Designing a minibinder against a Sneathiella acyl-CoA thioesterase

This site on the acyl-CoA thioesterase of Sneathiella sp. mixes hydrophobic side chains with charged groups and exposed backbone, spread over helices, strands and loops. A binder has to cover the greasy surface without leaving the polar groups stripped of water and short of partners. Our candidate is a helical minibinder of 63 residues.

Target sequence: MTLQAAPTGEISFFELVLPEQTNHYGTLYGANALEMLGKAAFICASRYVRRAVVMARSEAVDFVAPIKLGSLLEMKAFIITTGRSSLTVEVNAVSETLSDGVRITAIRGRFIMVAVDANGQPRPLPQDNSEIVIKKEKEINETA

Starting binder: DEEKFFKKSLKKIKKYLKKGDYKKAYKVYKKVKEFLKENGANPLSQKYFFRAFTLLMYYLFNQ

Structure prediction before any mutation:
Amino acid sequence: MTLQAAPTGEISFFELVLPEQTNHYGTLYGANALEMLGKAAFICASRYVRRAVVMARSEAVDFVAPIKLGSLLEMKAFIITTGRSSLTVEVNAVSETLSDGVRITAIRGRFIMVAVDANGQPRPLPQDNSEIVIKKEKEINETA
Amino acid sequence: DEEKFFKKSLKKIKKYLKKGDYKKAYKVYKKVKEFLKENGANPLSQKYFFRAFTLLMYYLFNQ
Repeated sequence: MTLQAAPTGEISFFELVLPEQTNHYGTLYGANALEMLGKAAFICASRYVRRAVVMARSEAVDFVAPIKLGSLLEMKAFIITTGRSSLTVEVNAVSETLSDGVRITAIRGRFIMVAVDANGQPRPLPQDNSEIVIKKEKEINETA
Repeated sequence: DEEKFFKKSLKKIKKYLKKGDYKKAYKVYKKVKEFLKENGANPLSQKYFFRAFTLLMYYLFNQ
């Protein structure tokens, strides 16, 4: 029996912040954070589309709070909207102190992804995932 | 200047990826990432970083 991942417009992604990822103040380098966000957005879009995707652009990434060495970084990536060949993925990163469970919203970013063919040209998104996008938009609006 | 560095790096990444030299392409990408570590992430550097990242991911996962 072959297993198939359930269709979804959301992923969660966890990472421990290690010394080599931080500057001399024990704060995660912006470059490392950007790479983690990019991976989350790419995985989220790729799993949703099940085709090659590229990042057409990103909106400015907001570094809301520093992320400290030894924190648990929890990233949630989900699809906000879709177009004919494009989708917008939002990634929210929360840092958590493992000893007391204190959580801080640390980073927020939005990424415009485009499904592409073998020649790198835009191609239509699959039609069957539209209802997942609507649900996540409602949840986002209610938590703002 | 900073933008010239990023544009040159992207050309090298594309060149190596089209040749199938993923190690050299990844090495150039790592230099872009190190540049951001040294100089900080501003809107321009974020844009070019994500272009380099996406280009690398596209070629690695769509062979």

All structures and binding outcomes here come from computation, and none has been measured.

In the starting model, binder helix 2 meets the target around Tyr29 to Glu35, while helix 3 runs along the target's Leu34 to Phe42 and the neighbouring strand residues. Each round mutates the parent sequence, meaning the best design so far, and is judged against it. Mutations always refer to the binder.

1. With p.Gln46Asp, the binder is predicted to bind more weakly than the parent sequence. Gln46, in helix 3, rests against target Leu34 and Val61 and hydrogen-bonds to the Val61 backbone. Aspartate is shorter, charged and unable to donate a hydrogen bond, so it probably cannot do either job well. The variant cannot be placed reliably on the target, which leaves its contacts unknown. Gln46 stays.

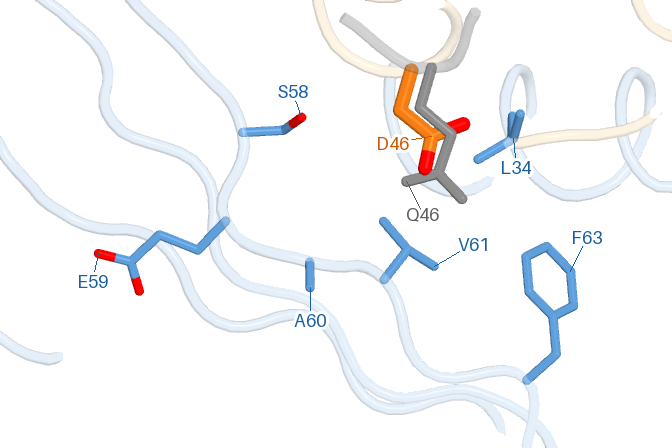
The p.Gln46Asp site, with the old side chain in gray, the new one in orange, and target residues including Leu34, Val61 and Phe63 in blue. Here and below, any dashes link polar atoms that lie close in one sampled model; the text goes by what most predictions agree on, which may be fewer bonds.

2. Modelled affinity improves after p.Ala41Thr. Alanine in this binder loop only grazes target Leu34 and Phe63, whereas threonine settles against target Gly30 and Leu34. Its branched side chain seems to fill a gap that alanine leaves open. Thr41 is carried forward.

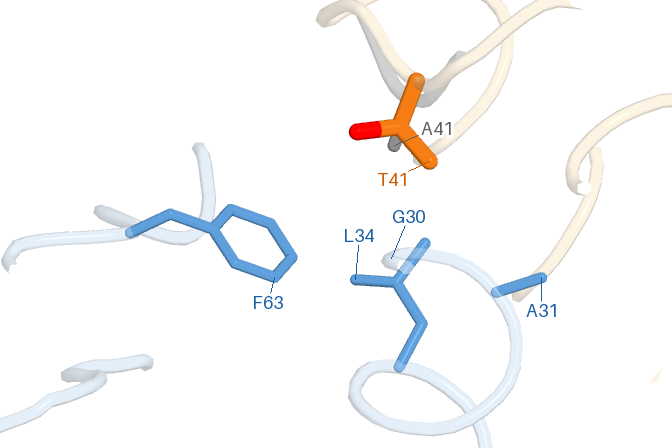
The p.Ala41Thr mutation beside target Gly30, Ala31, Leu34 and Phe63.

3. Compared with the parent sequence, p.Thr54Ser is predicted to enhance affinity. Either residue at this helix 3 position hydrogen-bonds to the backbone of target Met55, but in this comparison only serine also packs against it. Dropping the methyl group while keeping the hydroxyl may let the helix sit more snugly on the strand. Ser54 joins the parent sequence.

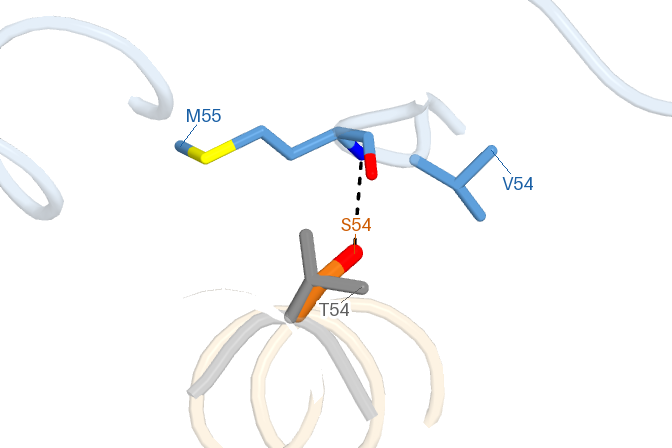
The p.Thr54Ser mutation with target Val54 and Met55.

4. The computed outcome of p.Tyr58His is essentially no change in binding. Tyr58, late in helix 3, touches target Ala52, Val54 and Val116 and hydrogen-bonds to the backbone of Asp117 and Ala118. Histidine keeps only the Val54 contact. The others apparently add little net benefit, perhaps because water serves those backbone groups equally well. Tyr58 is retained.

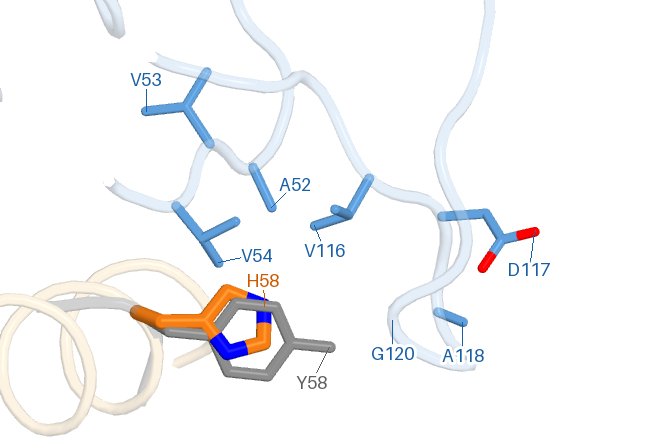
The p.Tyr58His mutation among target Ala52, Val54 and Val116 to Ala118.

5. A binder carrying p.Tyr29Trp, p.Phe49Ile and p.Phe53Lys is expected to bind far more weakly than the parent sequence. Before the change, binder Tyr29 in helix 2 hydrogen-bonds to target Glu35. From helix 3, Phe49 covers target Leu34 and Glu35, and Phe53 lies over Gly38 and Lys39. The mutations remove a hydroxyl, shrink a hydrophobic side chain and put a positive charge where it would face target Lys39. Any of these could hurt, but they come together and the model finds no dependable binding arrangement, so blame cannot be assigned. None is kept.

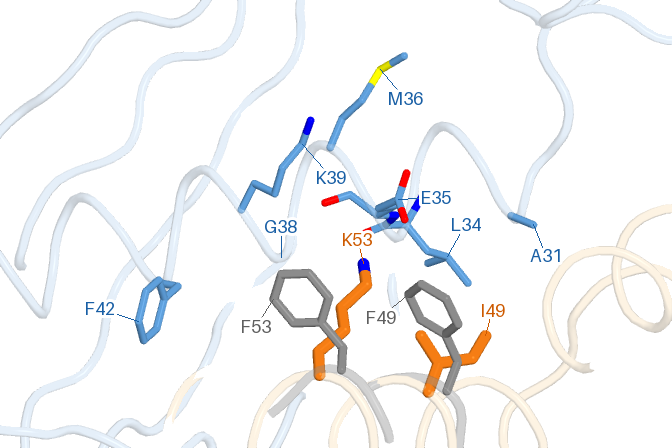
The p.Phe53Lys and p.Phe49Ile mutations, overlaid on the earlier design's pose, near target Leu34, Glu35, Gly38 and Lys39.

6. Predicted affinity falls sharply after p.Leu36Phe, p.Lys37Glu and p.Met57Thr. Locally, little looks amiss. In helix 2, Phe36 keeps the contact with target Ala31 and adds Leu34, while Glu37 stays against target Tyr29 and gains hydrogen bonds to the Gly30 and Ala31 backbone. In helix 3, Thr57 still meets target Phe42. Elsewhere, despite some gains, binder Thr41 leaves target Gly30 and Leu34, and binder Gln46 loses its hydrogen bond to Val61. The new contacts may come at the expense of more useful ones, though no single mutation can be held responsible. All three are dropped.

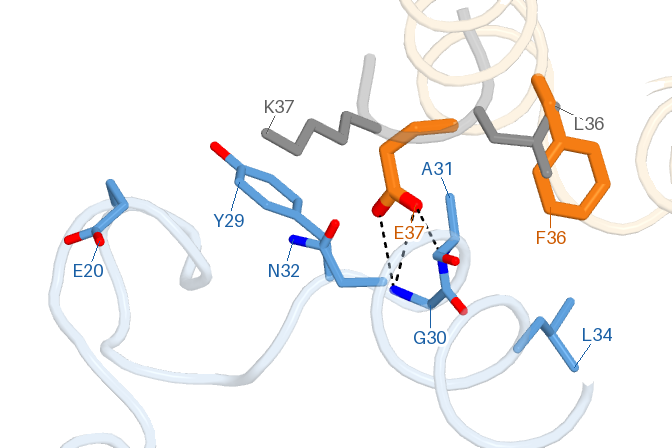
The p.Lys37Glu and p.Leu36Phe mutations facing target Tyr29, Gly30, Ala31 and Leu34.

7. Relative to the parent sequence, p.Phe49Leu is predicted to reduce affinity. The phenyl ring spans target Leu34 and Glu35, but leucine reaches only Leu34. Binder Tyr29 and Phe53 pick up packing against Glu35, apparently without making up the difference. This stretch of target helix seems to suit a broad, flat side chain, and Phe49 stays.

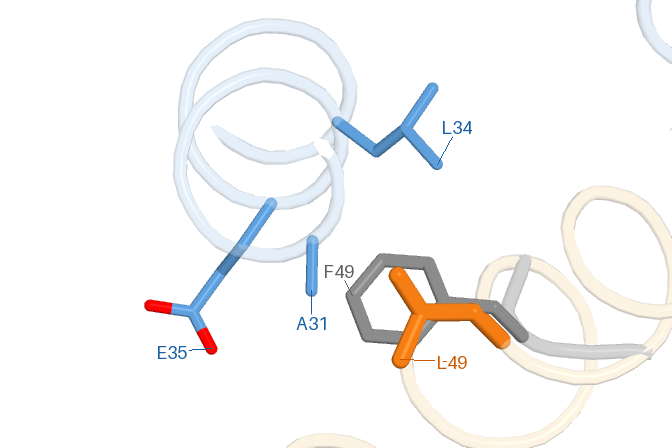
The p.Phe49Leu mutation with target Ala31, Leu34 and Glu35.

8. For p.Met57Phe, the modelled outcome is a loss of binding strength. Both side chains lean on target Phe42, so the contacts alone do not explain it. Possibly flexible methionine moulds itself to that ring better than a second, rigid ring can. Met57 is retained.

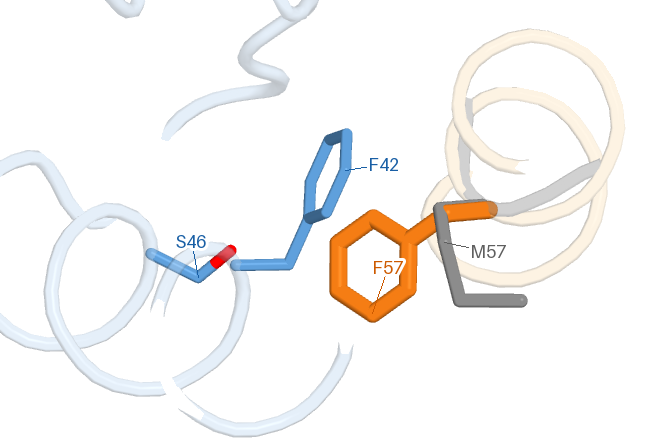
The p.Met57Phe mutation next to target Phe42 and Ser46.

9. The p.Tyr58Ile variant is computed to bind about as strongly as the parent sequence. Isoleucine touches only target Ala52, giving up Val54, Val116 and the backbone hydrogen bonds, while binder Phe53 gains a contact with target Glu35. As with histidine, the tyrosine's long reach looks dispensable. With nothing gained, the parent sequence stands.

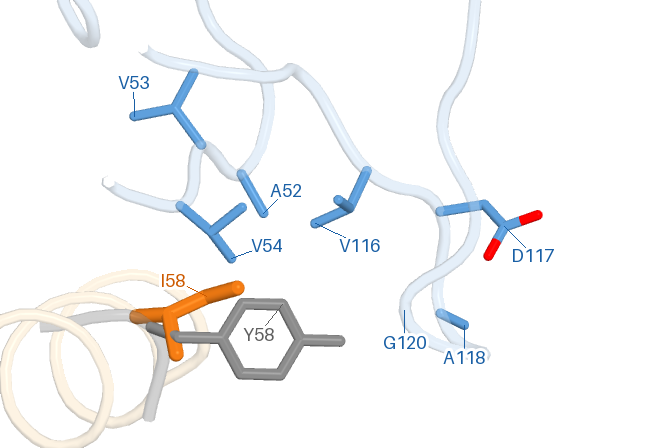
The p.Tyr58Ile mutation near target Ala52, Val54 and Val116.

10. Expected affinity drops steeply after p.Thr41Ser. Threonine's packing against target Gly30 and Leu34 disappears, and serine merely brushes Phe63. Elsewhere, binder Lys33 gains a hydrogen bond to target Asn32, and binder Tyr58 loses touch with target Ala52. Since serine keeps the hydroxyl, and alanine also does worse than threonine, the branching methyl group is probably what this loop position needs. Thr41 stays.

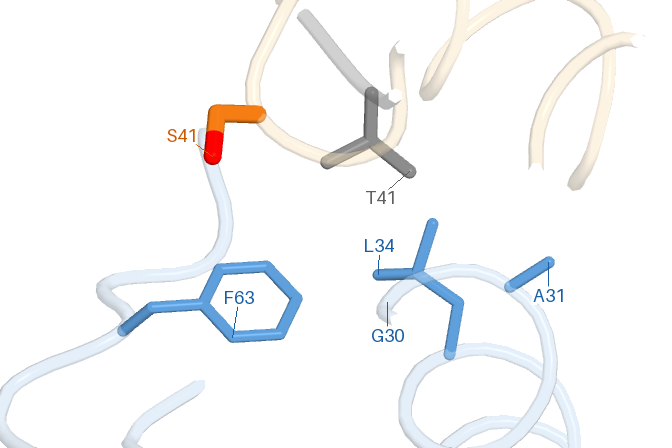
The p.Thr41Ser mutation with target Gly30, Leu34 and Phe63.

11. Together, p.Tyr22Leu, p.Glu34Gln and p.Phe53Leu are predicted to enhance affinity over the parent sequence. Binder positions 22 and 34, in helix 2, make no lasting contact with the target before or after. Leu53 covers target Gly38 and Lys39 as phenylalanine does, and binder Ser54 loses its packing against Met55. These contacts do not account for the gain. A better fit at position 53 or an effect on the binder's own fold or charge is conceivable, but no mutation is tested alone. All three are carried forward.

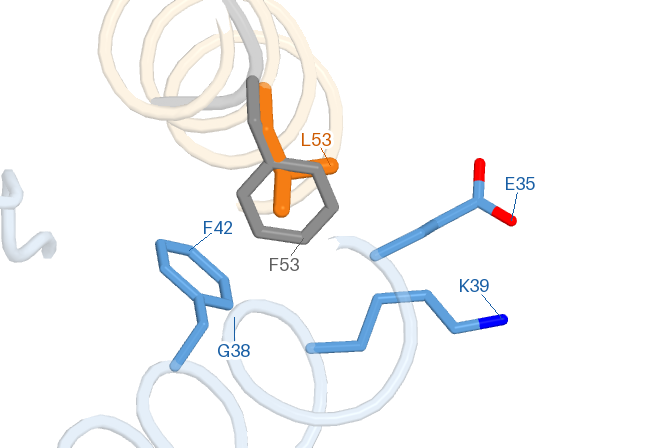
The p.Phe53Leu mutation beside target Glu35, Gly38, Lys39 and Phe42.

12. On this new parent sequence, p.Tyr58His brings no appreciable change in computed binding. Tyrosine here contacts target Ala52, Val54 and Val116, without its earlier hydrogen bonds. Histidine again keeps only Val54, and binder Ser54 regains its packing against target Met55. The tolerance at position 58 thus holds in a second background. The mutation is not adopted.

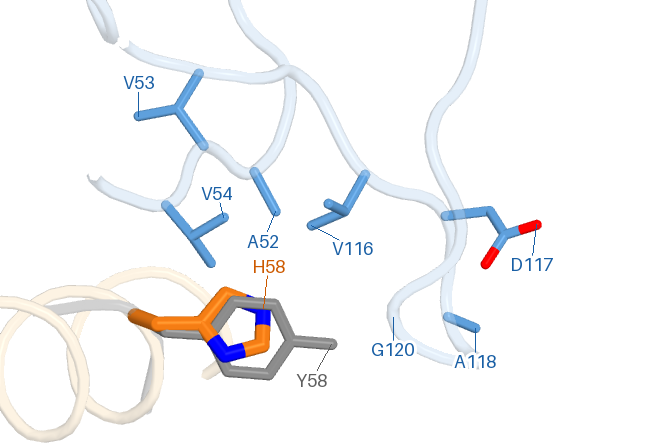
The p.Tyr58His mutation with target Ala52, Val53, Val54 and Val116.

13. With p.Phe35Tyr, the binder is modelled to hold the target about as well as the parent sequence does. Neither residue at this helix 2 position touches the target consistently, so the added hydroxyl presumably has nothing to offer the interface. Phe35 remains.

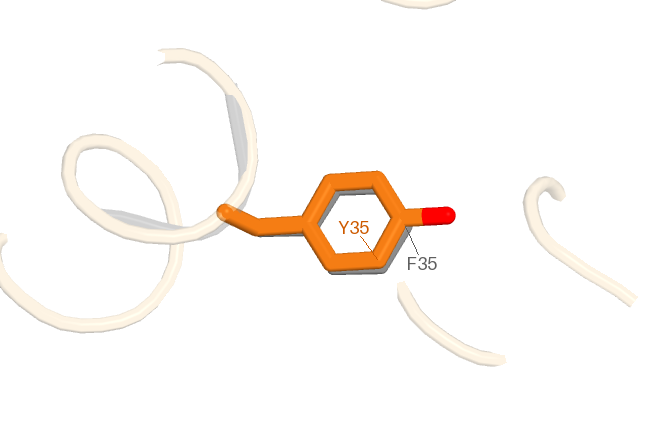
The p.Phe35Tyr site, with no target residue near enough to be drawn.

14. Predicted affinity is about unchanged after p.Lys18Ala, p.Tyr58His and p.Phe61Ala. Position 18, in helix 1, has no stable target contact either way. His58 gives up target Ala52 and Val116, keeps Val54 and hydrogen-bonds to the Val53 backbone. Near the end of helix 3, Phe61 contacts target Phe42, Ser46, Arg51 and Ala52, whereas alanine retains only Phe42. Meanwhile binder Leu53 trades target Lys39 for Glu35, and binder Met57 spreads onto Gly38 and Lys39. Either this end of the helix contributes little or the rearrangements offset the losses. The parent sequence is kept.

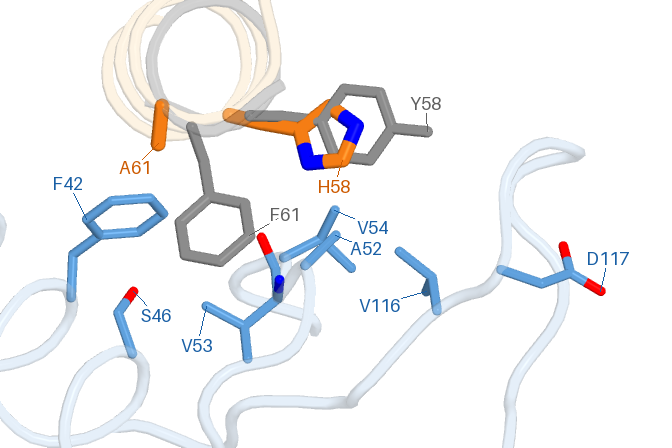
The p.Tyr58His and p.Phe61Ala mutations among target Phe42, Ser46 and Ala52 to Val54.

15. Against the parent sequence, p.Phe50Leu is predicted to roughly preserve affinity. Phe50, in helix 3, nestles among target Leu34, Gly38, Met55, Ser58, Val61 and Phe111, of which leucine keeps Met55 and Phe111. Binder Ser54 gains a contact with target Phe42, and binder Tyr58 recovers its hydrogen bonds to the Asp117 and Ala118 backbone. A smaller hydrophobic residue may suffice in this pocket, or those gains may compensate. Phe50 is retained.

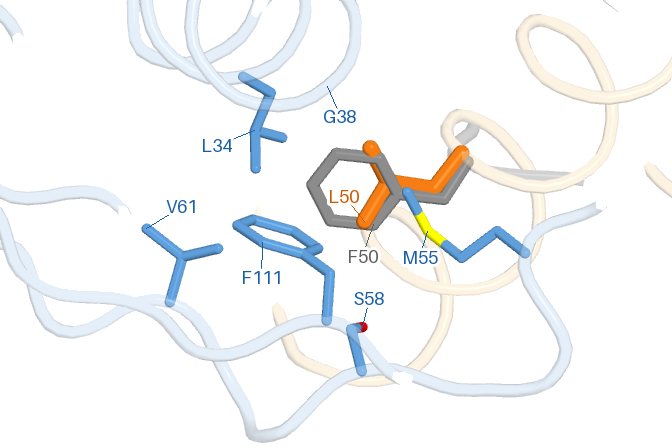
The p.Phe50Leu mutation with target Leu34, Met55, Val61 and Phe111.

16. The modelled result of p.Lys23Glu is no real change in binding. Neither side chain at this helix 2 position engages the target steadily, although binder Ser54 gains a contact with target Phe42. The charge reversal is probably too remote from the interface to matter, and it is not taken up.

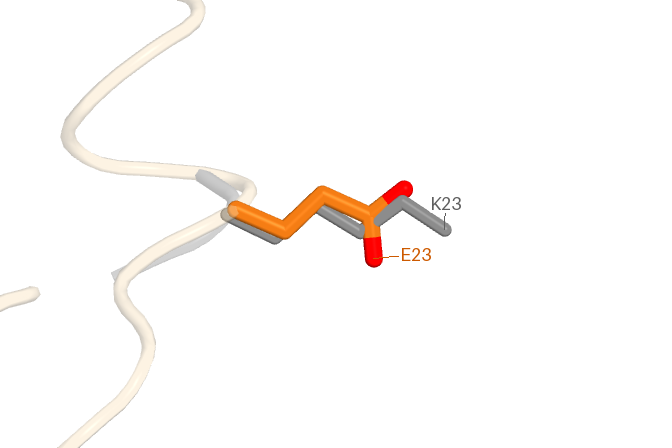
The p.Lys23Glu site, where no target residue lies close enough to show.

The best design is the one from round 11, which differs from the start by p.Tyr22Leu, p.Glu34Gln, p.Ala41Thr, p.Phe53Leu and p.Thr54Ser. It is predicted to bind far better than the starting binder, and its interface is modelled with confidence.

Final binder: DEEKFFKKSLKKIKKYLKKGDLKKAYKVYKKVKQFLKENGTNPLSQKYFFRALSLLMYYLFNQ

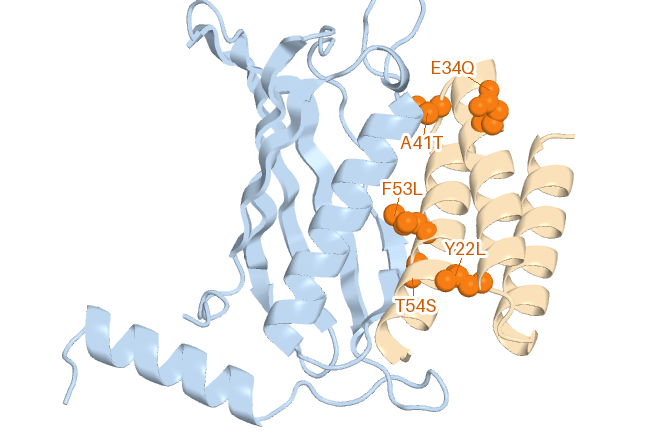
The whole final complex, with the target in pale blue, the binder in pale orange, and side chains that differ from the start as orange spheres.

For this target, the predictions favor close coverage of the patch around its Gly30, Leu34 and Val61. On the binder, that means threonine at 41 rather than alanine or serine, glutamine at 46 to reach the Val61 backbone, and phenylalanine at 49 to span Leu34 and Glu35. Further along helix 3, they favor a small serine at 54 against the target's Met55 backbone and a flexible methionine at 57 against its Phe42. The best model also keeps a hydrogen bond from binder Tyr29 and a salt bridge from binder Lys33 to target Glu35, though neither is tested alone.

Binder positions 50 and 53 appear to accept either phenylalanine or leucine, and position 58 is permissive despite its many contacts. The predictions argue against aspartate at 46, leucine at 49, phenylalanine at 57 and loss of the branch at 41. More tentatively, since the evidence comes from combined mutations, they discourage lysine at 53, opposite target Lys39, and changes that add contacts while dislodging Thr41 or breaking the Gln46 hydrogen bond.